The binder, an antibody Fv, covers a mixed surface on a Clostridium DUF3892 domain-containing protein, where acidic and hydrophobic side chains from strands, helices and loops lie together.

Target sequence: MYIDQTFAHTIVGVVRDEQGEIAAYKLENGEIVSKEEAVTLAKQSAIKGVSVGVSKLGEEFLKSLPDNDINNNLQNLPVVEREDINKQ

Starting binder: VH: EVQLVQSGAEVKKPGSSVKVSCKASGYTFSSYRISWVRQAPGQGLEWMGVIYALKGATNYAQKFQGRVTITADESTSTAYMELSSLRSEDTAVYYCARFYRLVSYYLAYWGQGTLVTVSS VL: NFMLTQPHSVSESPGKTVTISCTRSSGSIDRYSVQWYQQRPGSAPTTVIYEADKRPSGVPDRFSGSIDSSSNSASLTISGLKTEDEADYYCQSVDTSNLYFVFGGGTKLTVL

Predicted complex (target, then binder):
């Protein structure tokens, strides 16, 4: 199987809701996309380093692919706040 | 406001090359992809290729593979399209166009067009 | 890669409705966005429909778009035709995995 990901996006941050759950993702150009948009992009092989999982209730979500870079796990990405941009 | 301003019309001889510039303003240049589209007189729109400067990625229509090179200069916010080995059928108006956003795949902002005439 | 096929020309009288089809040769039309562009002579194209059925700001609501999955086609519908709608119309779609764009061949709309 071959997947051309030359133009695939990179998730560089996450937006969390009041419960601490991921509500949206920040892309490499600063654009924020919803979880649903991110799943659609991942299904099109348009996001690097992720796959689509399905919960027991049938809900689709992003999960990190295994690799050697521990810092690109979705749970370890910087949190994007409305006004907070100083995380590295 | 997003603006794309292209270089002026050119007259070229067959066998030569042309390089059209597209200077962008009103946004962070490298963050958005730019496509090049041409239109020969009386003909339809023809996609030539795309660049995503942030990723350093390009792709080209098969028809132009090997003759077209699309580049970007982030320091001047300018995209370039170079077409080599020109023939008379390359006479066309050449447009640069920017995508609306990453998840929307339409060309929302167009340059004014650059007429390239190839004649002996 | 895929092709998008449009009729060469359509015509209709002012005040009437016209529909322009755009048929995709392979892959599902409804899995990727479809755009419609209007081009008047001597001008750059402008977007009239994006994502199959959405209008950019400033485009009149008499422009609408739709998808028919059974025929693997998209349609641009212009109601209440005005003489200013006389233009060339192009559909466009993209393979999002490698950003390979395809334009339809274009349709000349004449408003008699």
């Amino acid at each position: 199987m071959y997947i051309d990901q030359t133009f695939a996006h990179t998730i560089v941050g996450v937006v969390r809701d009041e419960q601490g759950e991921i509500a949206a993702y920040k892309l490499e150009n600063g654009e924020i996309v919803s979880k649903e948009e991110a799943v659609t992009l991942a299904k099109q092989s348009a996001i690097k380093g992720v796959s689509v999982g399905v919960s027991k209730l049938g809900e689709e979500f992003l999960k990190s692919l295994p690799d050697n870079d521990i810092n690109n796990n979705l749970q370890n990405l910087p949190v994007v706040e409305r006004e907070d941009i100083n995380k590295q | 406001e997003v603006q794309l301003v292209q270089s002026g019309a050119e007259v070229k001889k067959p066998g030569s090359s042309v390089k059209v510039s597209c200077k962008a303003s009103g946004y962070t240049f490298s963050s958005y992809r730019i496509s090049w589209v041409r239109q020969a007189p009386g003909q339809g729109l023809e996609w030539m290729g795309v660049i995503y400067a942030l990723k350093g990625a390009t792709n080209y229509a098969q028809k132009f593979q090997g003759r077209v090179t699309i580049t970007a200069d982030e320091s001047t916010s300018t995209a370039y399209m170079e077409l080599s080995s020109l023939r008379s059928e390359d006479t066309a108006v050449y447009y640069c166009a920017r995508f609306y956003r990453l998840v929307s795949y339409y060309l929302a902002y167009w340059g004014q067009g650059t007429l390239v005439t190839v004649s002996s | 890669n895929f092709m998008l096929t449009q009729p060469h020309s359509v015509s209709e009288s002012p005040g009437k409705t016209v529909t322009i089809s755009c048929t995709r040769s392979s892959g599902s039309i409804d899995r990727y966005s479809v755009q419609w562009y209007q081009q008047r002579p001597g001008s750059a194209p402008t977007t009239v429909i994006y994502e199959a059925d959405k209008r950019p700001s400033g485009v009149p609501d008499r422009f609408s778009g739709s998808i028919d999955s059974s025929s693997n086609s998209a349609s641009l519908t212009i109601s209440g035709l005005k003489t200013e709608d006389e233009a060339d119309y192009y559909c466009q779609s993209v393979d999002t995995s490698n950003l390979y764009f395809v334009f339809g061949g274009g349709t000349k709309l004449t408003v008699l």

All structures and outcomes here are computed rather than measured, with each mutation's effect inferred from a predicted interface. Binder residues carry H: (heavy chain) or L: (light chain), target residues have no prefix, and numbering is sequential along each chain.

## Candidate 1

What does removing a CDR-H2 hydroxyl with H:Tyr52Phe do? It is expected to hurt. Neither this candidate nor the starting design settles into a reliable pose, so contacts cannot say why. The start remains the current lead.

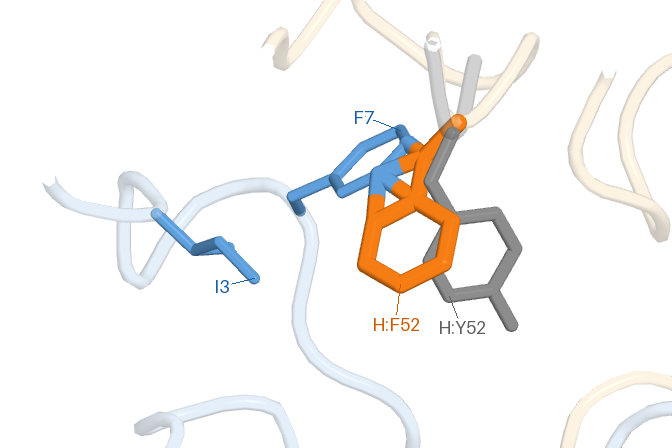
H:Tyr52Phe is shown near Ile3 and Phe7, with the old binder overlaid on the new pose, the old side chain gray, the new one orange and target residues blue. Dashes in these pictures mark polar contacts in a single prediction; a bond that most other predictions lack is treated as absent in the text.

## Candidate 2

How does H:Tyr32Leu/H:Leu102Tyr/H:Tyr105Leu/L:Asn98Leu fare? The calculation disfavors it. Redistributing rings and leucines across CDR-H1, CDR-H3 and CDR-L3 leaves the binder's placement uncertain, and no single mutation can be blamed.

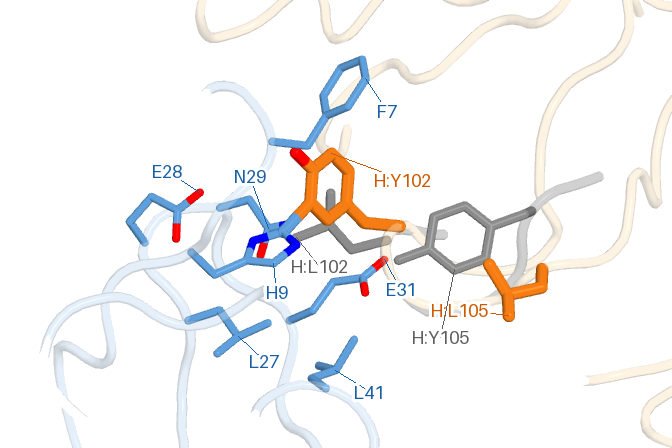
H:Leu102Tyr and H:Tyr105Leu appear with Phe7, His9, Glu31 and Leu41.

## Candidate 3

Does moving a side-chain branch in CDR-H3, with H:Leu102Ile, matter? The modelled interface improves, making this the current lead. A credible pose emerges, with H:Ile102 resting against His9, Asn29 and Glu31 and its backbone hydrogen-bonding to Glu31. Branching nearer the backbone may steady the loop or fit this patch better.

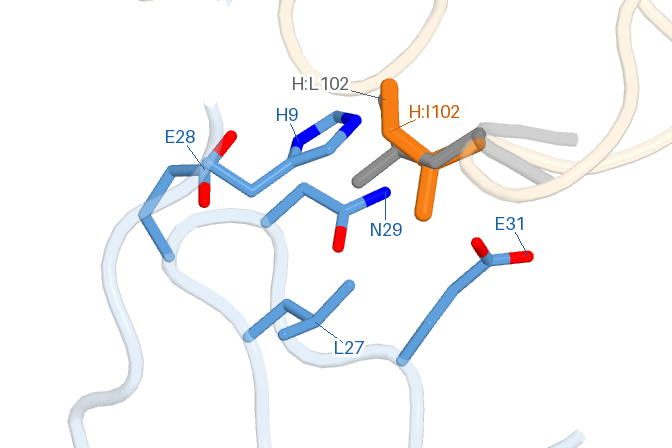
H:Leu102Ile is shown among His9, Leu27, Asn29 and Glu31.

## Candidate 4

What follows from H:Tyr32Arg/H:Tyr52Val/H:Arg101Tyr/L:Arg31Ser? The set is predicted to be strongly deleterious, and the defined pose disappears. In the current lead, H:Arg101 forms salt bridges with Glu31 and Glu37, while H:Tyr52 lies against Phe7 and hydrogen-bonds to Glu28. Losing that charge and ring is a plausible cause, since the other two positions only graze the target.

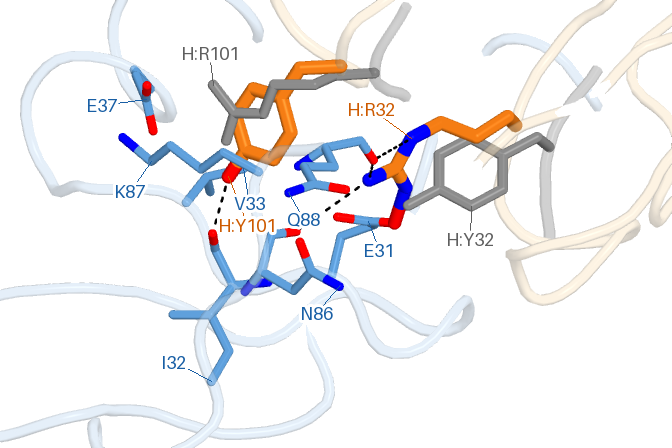
H:Arg101Tyr and H:Tyr32Arg appear with Glu31, Ile32, Glu37 and Gln88.

## Candidate 5

What if L:Ser97Ile adds a hydrophobic group to CDR-L3? The modelled interface deteriorates. The serine only brushes the loop from Asp4 to Phe7, and with isoleucine the pose becomes too uncertain to explain the loss.

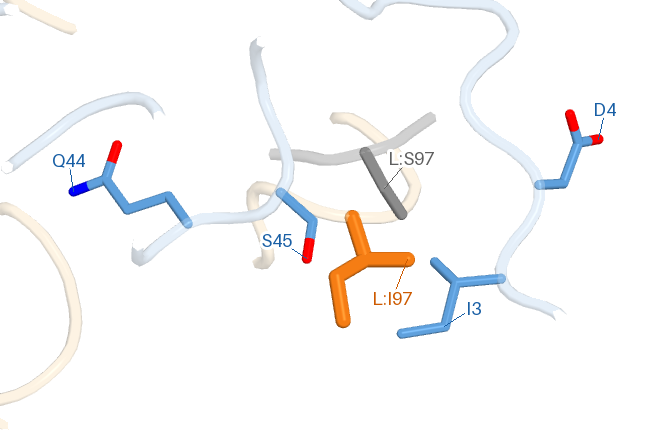
L:Ser97Ile is drawn with Ile3, Asp4, Gln44 and Ser45.

## Candidate 6

How do two arginines, H:Tyr32Arg/L:Ser97Arg, suit this surface? The pair is expected to help and is carried forward. In CDR-H1, where tyrosine hardly reached Asn29 and Glu31, H:Arg32 makes a salt bridge with Glu31 and a hydrogen bond to Gln88. L:Arg97 lies against Ser45, and H:Ala57 now meets Thr6. Charge pairing probably contributes, though neither mutation is tested alone.

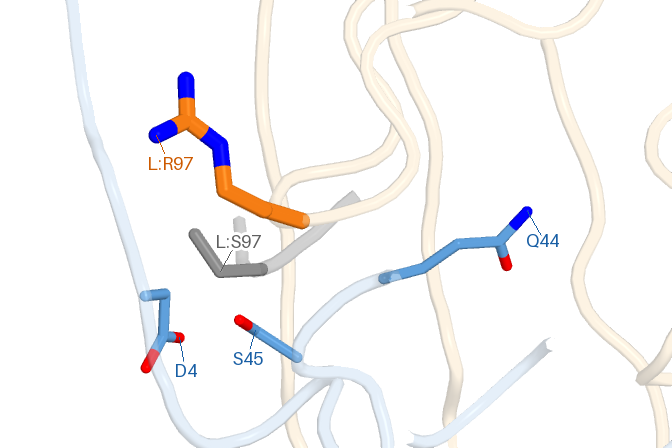
L:Ser97Arg is shown near Asp4, Gln44 and Ser45.

## Candidate 7

What happens when H:Ser31Gly removes a CDR-H1 side chain? The mutation is predicted to be neutral, and the current lead stands. Both residues hydrogen-bond to Asn29 through their backbone, which suggests the hydroxyl is dispensable. A new bond from H:Arg101 to the Ile85 backbone brings no evident gain.

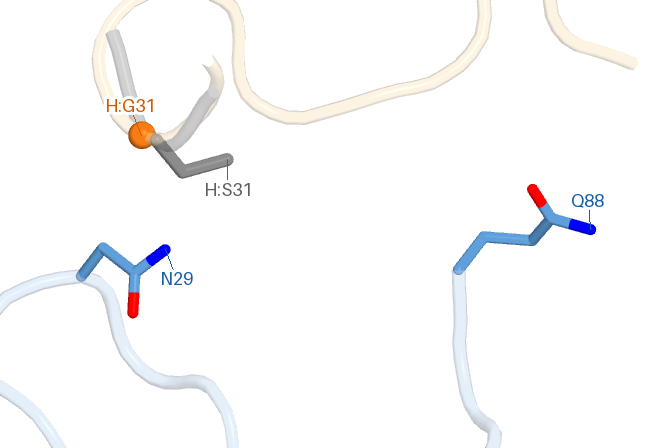
H:Ser31Gly appears beside Asn29 and Gln88.

## Candidate 8

What is the effect of H:Phe99Leu in CDR-H3? It is favored by the calculation and joins the current lead. Neither side chain keeps contact with the target, but H:Tyr27 now leans on Gln88 and the H:Thr28 backbone hydrogen-bonds to it. The smaller residue may act indirectly, letting CDR-H1 settle differently.

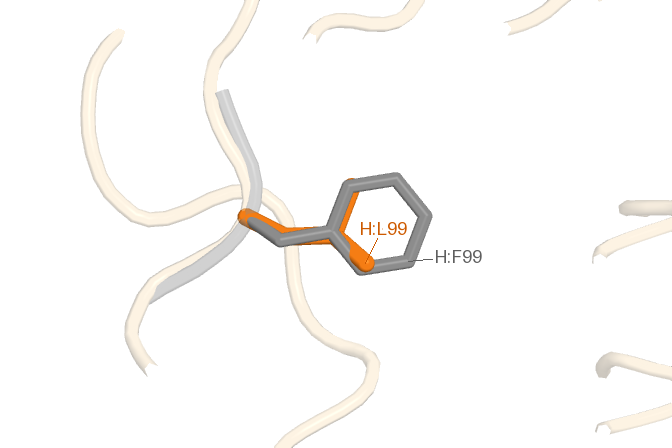
H:Phe99Leu is shown with no target residue near enough to draw.

## Candidate 9

What comes of H:Ser31Gly/L:Asp95Glu/L:Thr96Asn/L:Arg97Ile? The modelled interface improves, and all four are kept. Where arginine met only Ser45, L:Ile97 nestles among Ala8, Gln44, Ser45 and Ala46, whose alanines suit a nonpolar partner. H:Gly31 retains the Asn29 bond, L:Asn96 gives up the threonine's Gln44 contact, and L:Glu95 stays off the target. Elsewhere, H:Arg32 settles against Gln88, H:Lys55 reaches Phe7, and the L:Arg31 backbone bonds to Gln44.

The same isoleucine was disfavored in candidate 5, so any benefit from it seems to depend on the rest of the sequence.

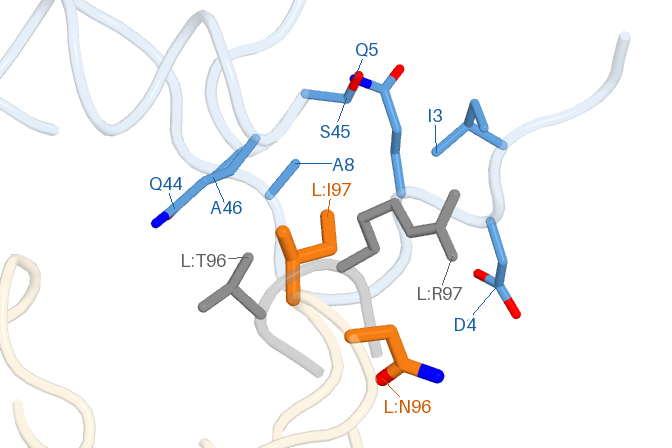
L:Arg97Ile and L:Thr96Asn appear with Ala8, Gln44, Ser45 and Ala46.

## Candidate 10

What if H:Arg33Leu/H:Ala57Lys moves a positive charge from CDR-H1 to CDR-H2? This is expected to hurt. H:Leu33 loses the arginine's glancing contact with His9. H:Lys57 reaches Thr6 as well as Phe7, but packing is lost between H:Lys55 and Phe7, H:Arg32 and Gln88, and H:Tyr105 and Gln44. The longer side chain may nudge the binder out of position.

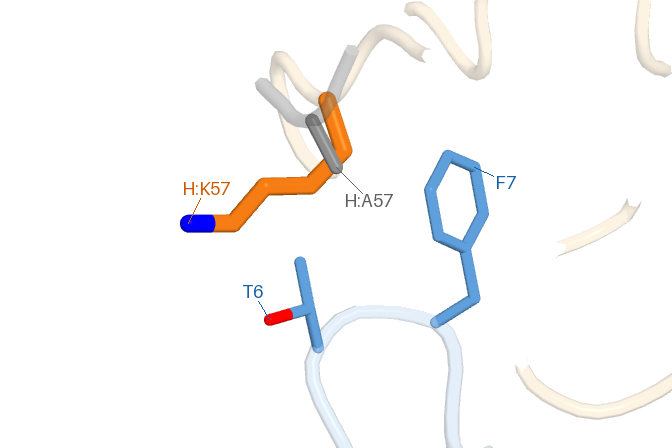
H:Ala57Lys is drawn beside Thr6 and Phe7.

## Candidate 11

How does H:Arg32Tyr/H:Val103Ile compare with the current lead? The pair is predicted to be deleterious. Tyrosine hydrogen-bonds to Glu31 but forfeits the salt bridge and the bonds to the Ile85 and Gln88 backbone. In CDR-H3, H:Ile103 covers Val33, Glu37 and Leu41 just as valine does, so the missing arginine is the likelier cause.

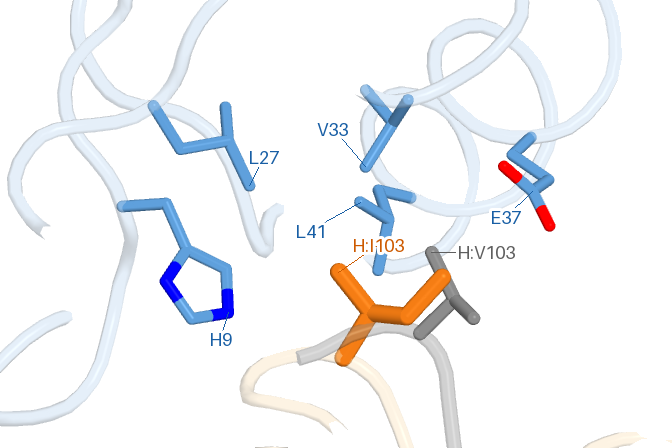
H:Val103Ile is shown with Val33, Glu37 and Leu41.

## Candidate 12

What does shifting bulk between loops with H:Gly31Leu/H:Ile102Gly do? The modelled interface deteriorates sharply. H:Gly102 keeps the backbone bond to Glu31 but loses the isoleucine's packing against His9, Leu27, Asn29, Glu31 and Leu41, probably leaving a cavity. H:Leu31 touches Asn29 without the former hydrogen bond, which may add to the cost.

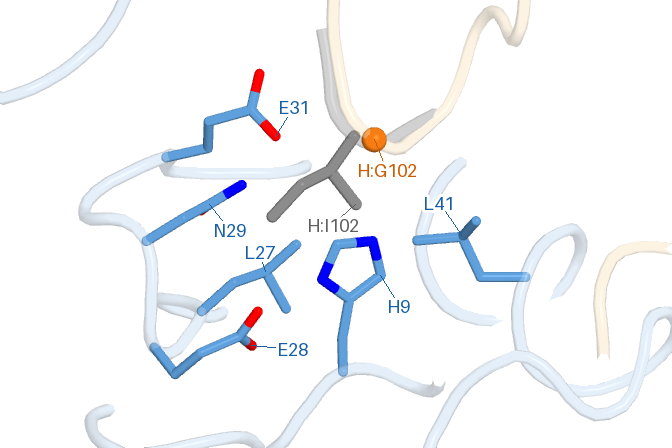
H:Ile102Gly appears among His9, Leu27, Asn29, Glu31 and Leu41.

## Candidate 13

And H:Ala57Met/L:Ile97Thr? The calculation strongly disfavors it. The smaller, more polar threonine holds on to Gln44 but lets go of Ala8, Ser45 and Ala46. Methionine adds Thr6, accompanied by the same losses elsewhere as with lysine in candidate 10. Both a poorly filled patch and excess bulk in CDR-H2 may contribute.

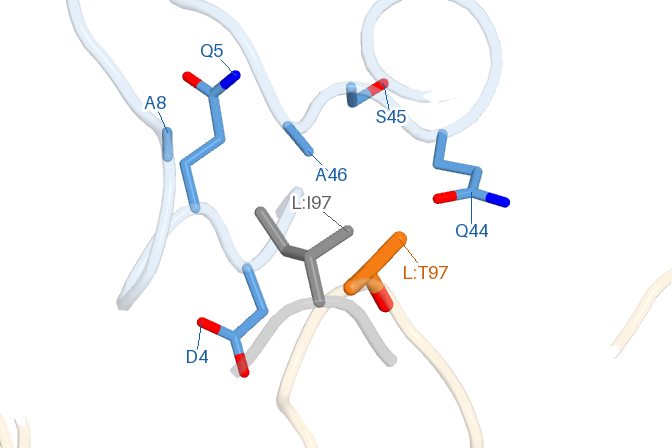
L:Ile97Thr is drawn with Ala8, Gln44, Ser45 and Ala46.

## Candidate 14

Where does H:Leu54Arg/H:Arg101Leu/L:Ile97His/L:Leu99Val take the design? It is expected to hurt badly. H:Leu101 touches Glu31 and Asn86 but cannot replace the arginine's salt bridges or its bond to the Ile32 backbone. L:His97 leaves the alanine patch for Asp4, H:Arg54 keeps Glu28 but loses Asn29, and L:Val99 still meets Phe7. Lost charge pairing and packing are likely causes, though their shares cannot be separated.

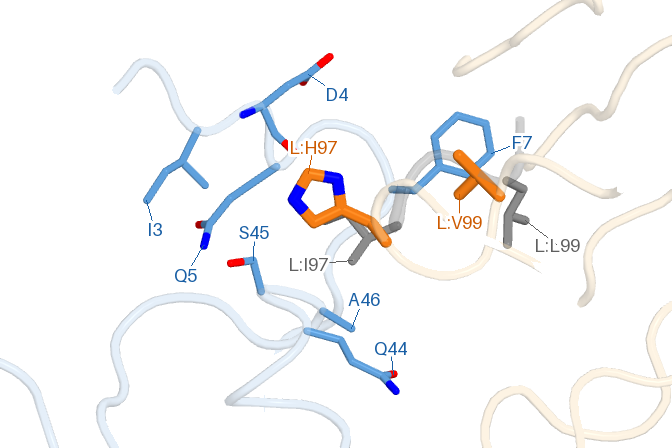
L:Ile97His and L:Leu99Val appear with Asp4, Phe7, Gln44 and Ala46.

## Candidate 15

What results from H:Arg32Lys/H:Ala57Pro/H:Ile102Leu/L:Ile97Ser? The combination is predicted to be highly deleterious. Despite its charge, H:Lys32 scarcely reaches Glu31, and H:Leu102 loses Leu27 and Asn29. L:Ser97 bonds to the Gln44 backbone but rests only against Ala46, while H:Pro57 adds Thr6. Preserving charge or hydrophobicity may not suffice when shape changes, although no mutation is isolated here.

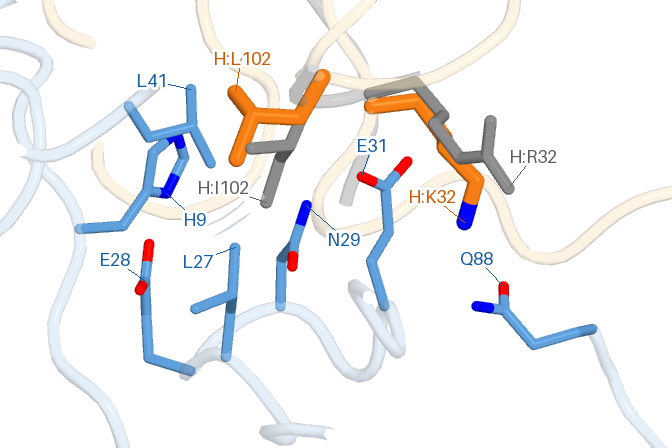
H:Ile102Leu and H:Arg32Lys are shown with His9, Leu27, Glu31, Leu41 and Gln88.

## What the predictions favor

Candidate 9 is the best design, differing from the start by H:Ser31Gly/H:Tyr32Arg/H:Phe99Leu/H:Leu102Ile and L:Asp95Glu/L:Thr96Asn/L:Ser97Ile. Its modelled interface is far better than the starting one, though predicted with only moderate confidence.

Final binder: VH: EVQLVQSGAEVKKPGSSVKVSCKASGYTFSGRRISWVRQAPGQGLEWMGVIYALKGATNYAQKFQGRVTITADESTSTAYMELSSLRSEDTAVYYCARLYRIVSYYLAYWGQGTLVTVSS VL: NFMLTQPHSVSESPGKTVTISCTRSSGSIDRYSVQWYQQRPGSAPTTVIYEADKRPSGVPDRFSGSIDSSSNSASLTISGLKTEDEADYYCQSVENINLYFVFGGGTKLTVL

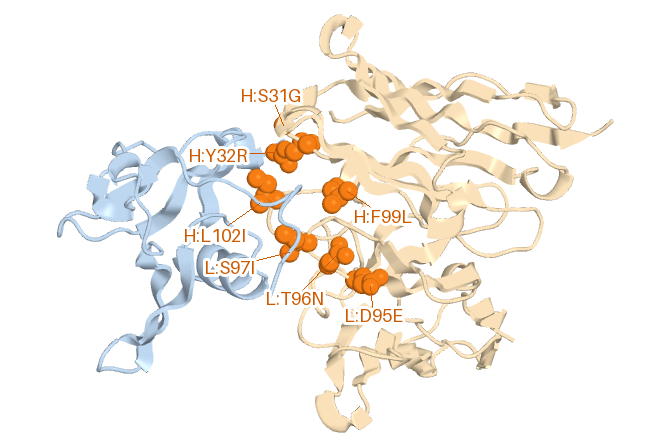
The whole final complex shows the target in pale blue and the binder in pale orange, with side chains that differ from the start as orange spheres.

The predictions favor arginines facing the target's acidic center: H:Arg101 pairs with Glu31 and Glu37, while H:Arg32 links Glu31 to the backbone of Ile85 and Gln88. Beside them, they favor branched nonpolar side chains, with H:Ile102 against His9, Leu27 and Leu41, and H:Val103 over Val33 and Leu41.

Around this center, H:Tyr52, a small H:Ala57 and L:Leu99 help enclose Phe7, and L:Ile97 fills the patch at Ala8 and Ala46, at least in the final sequence. Away from direct contact, H:Leu99 is preferred to phenylalanine.

The calculations argue against removing either arginine, shrinking or reshaping either isoleucine, and enlarging H:Ala57, although most of these warnings come from combined mutations.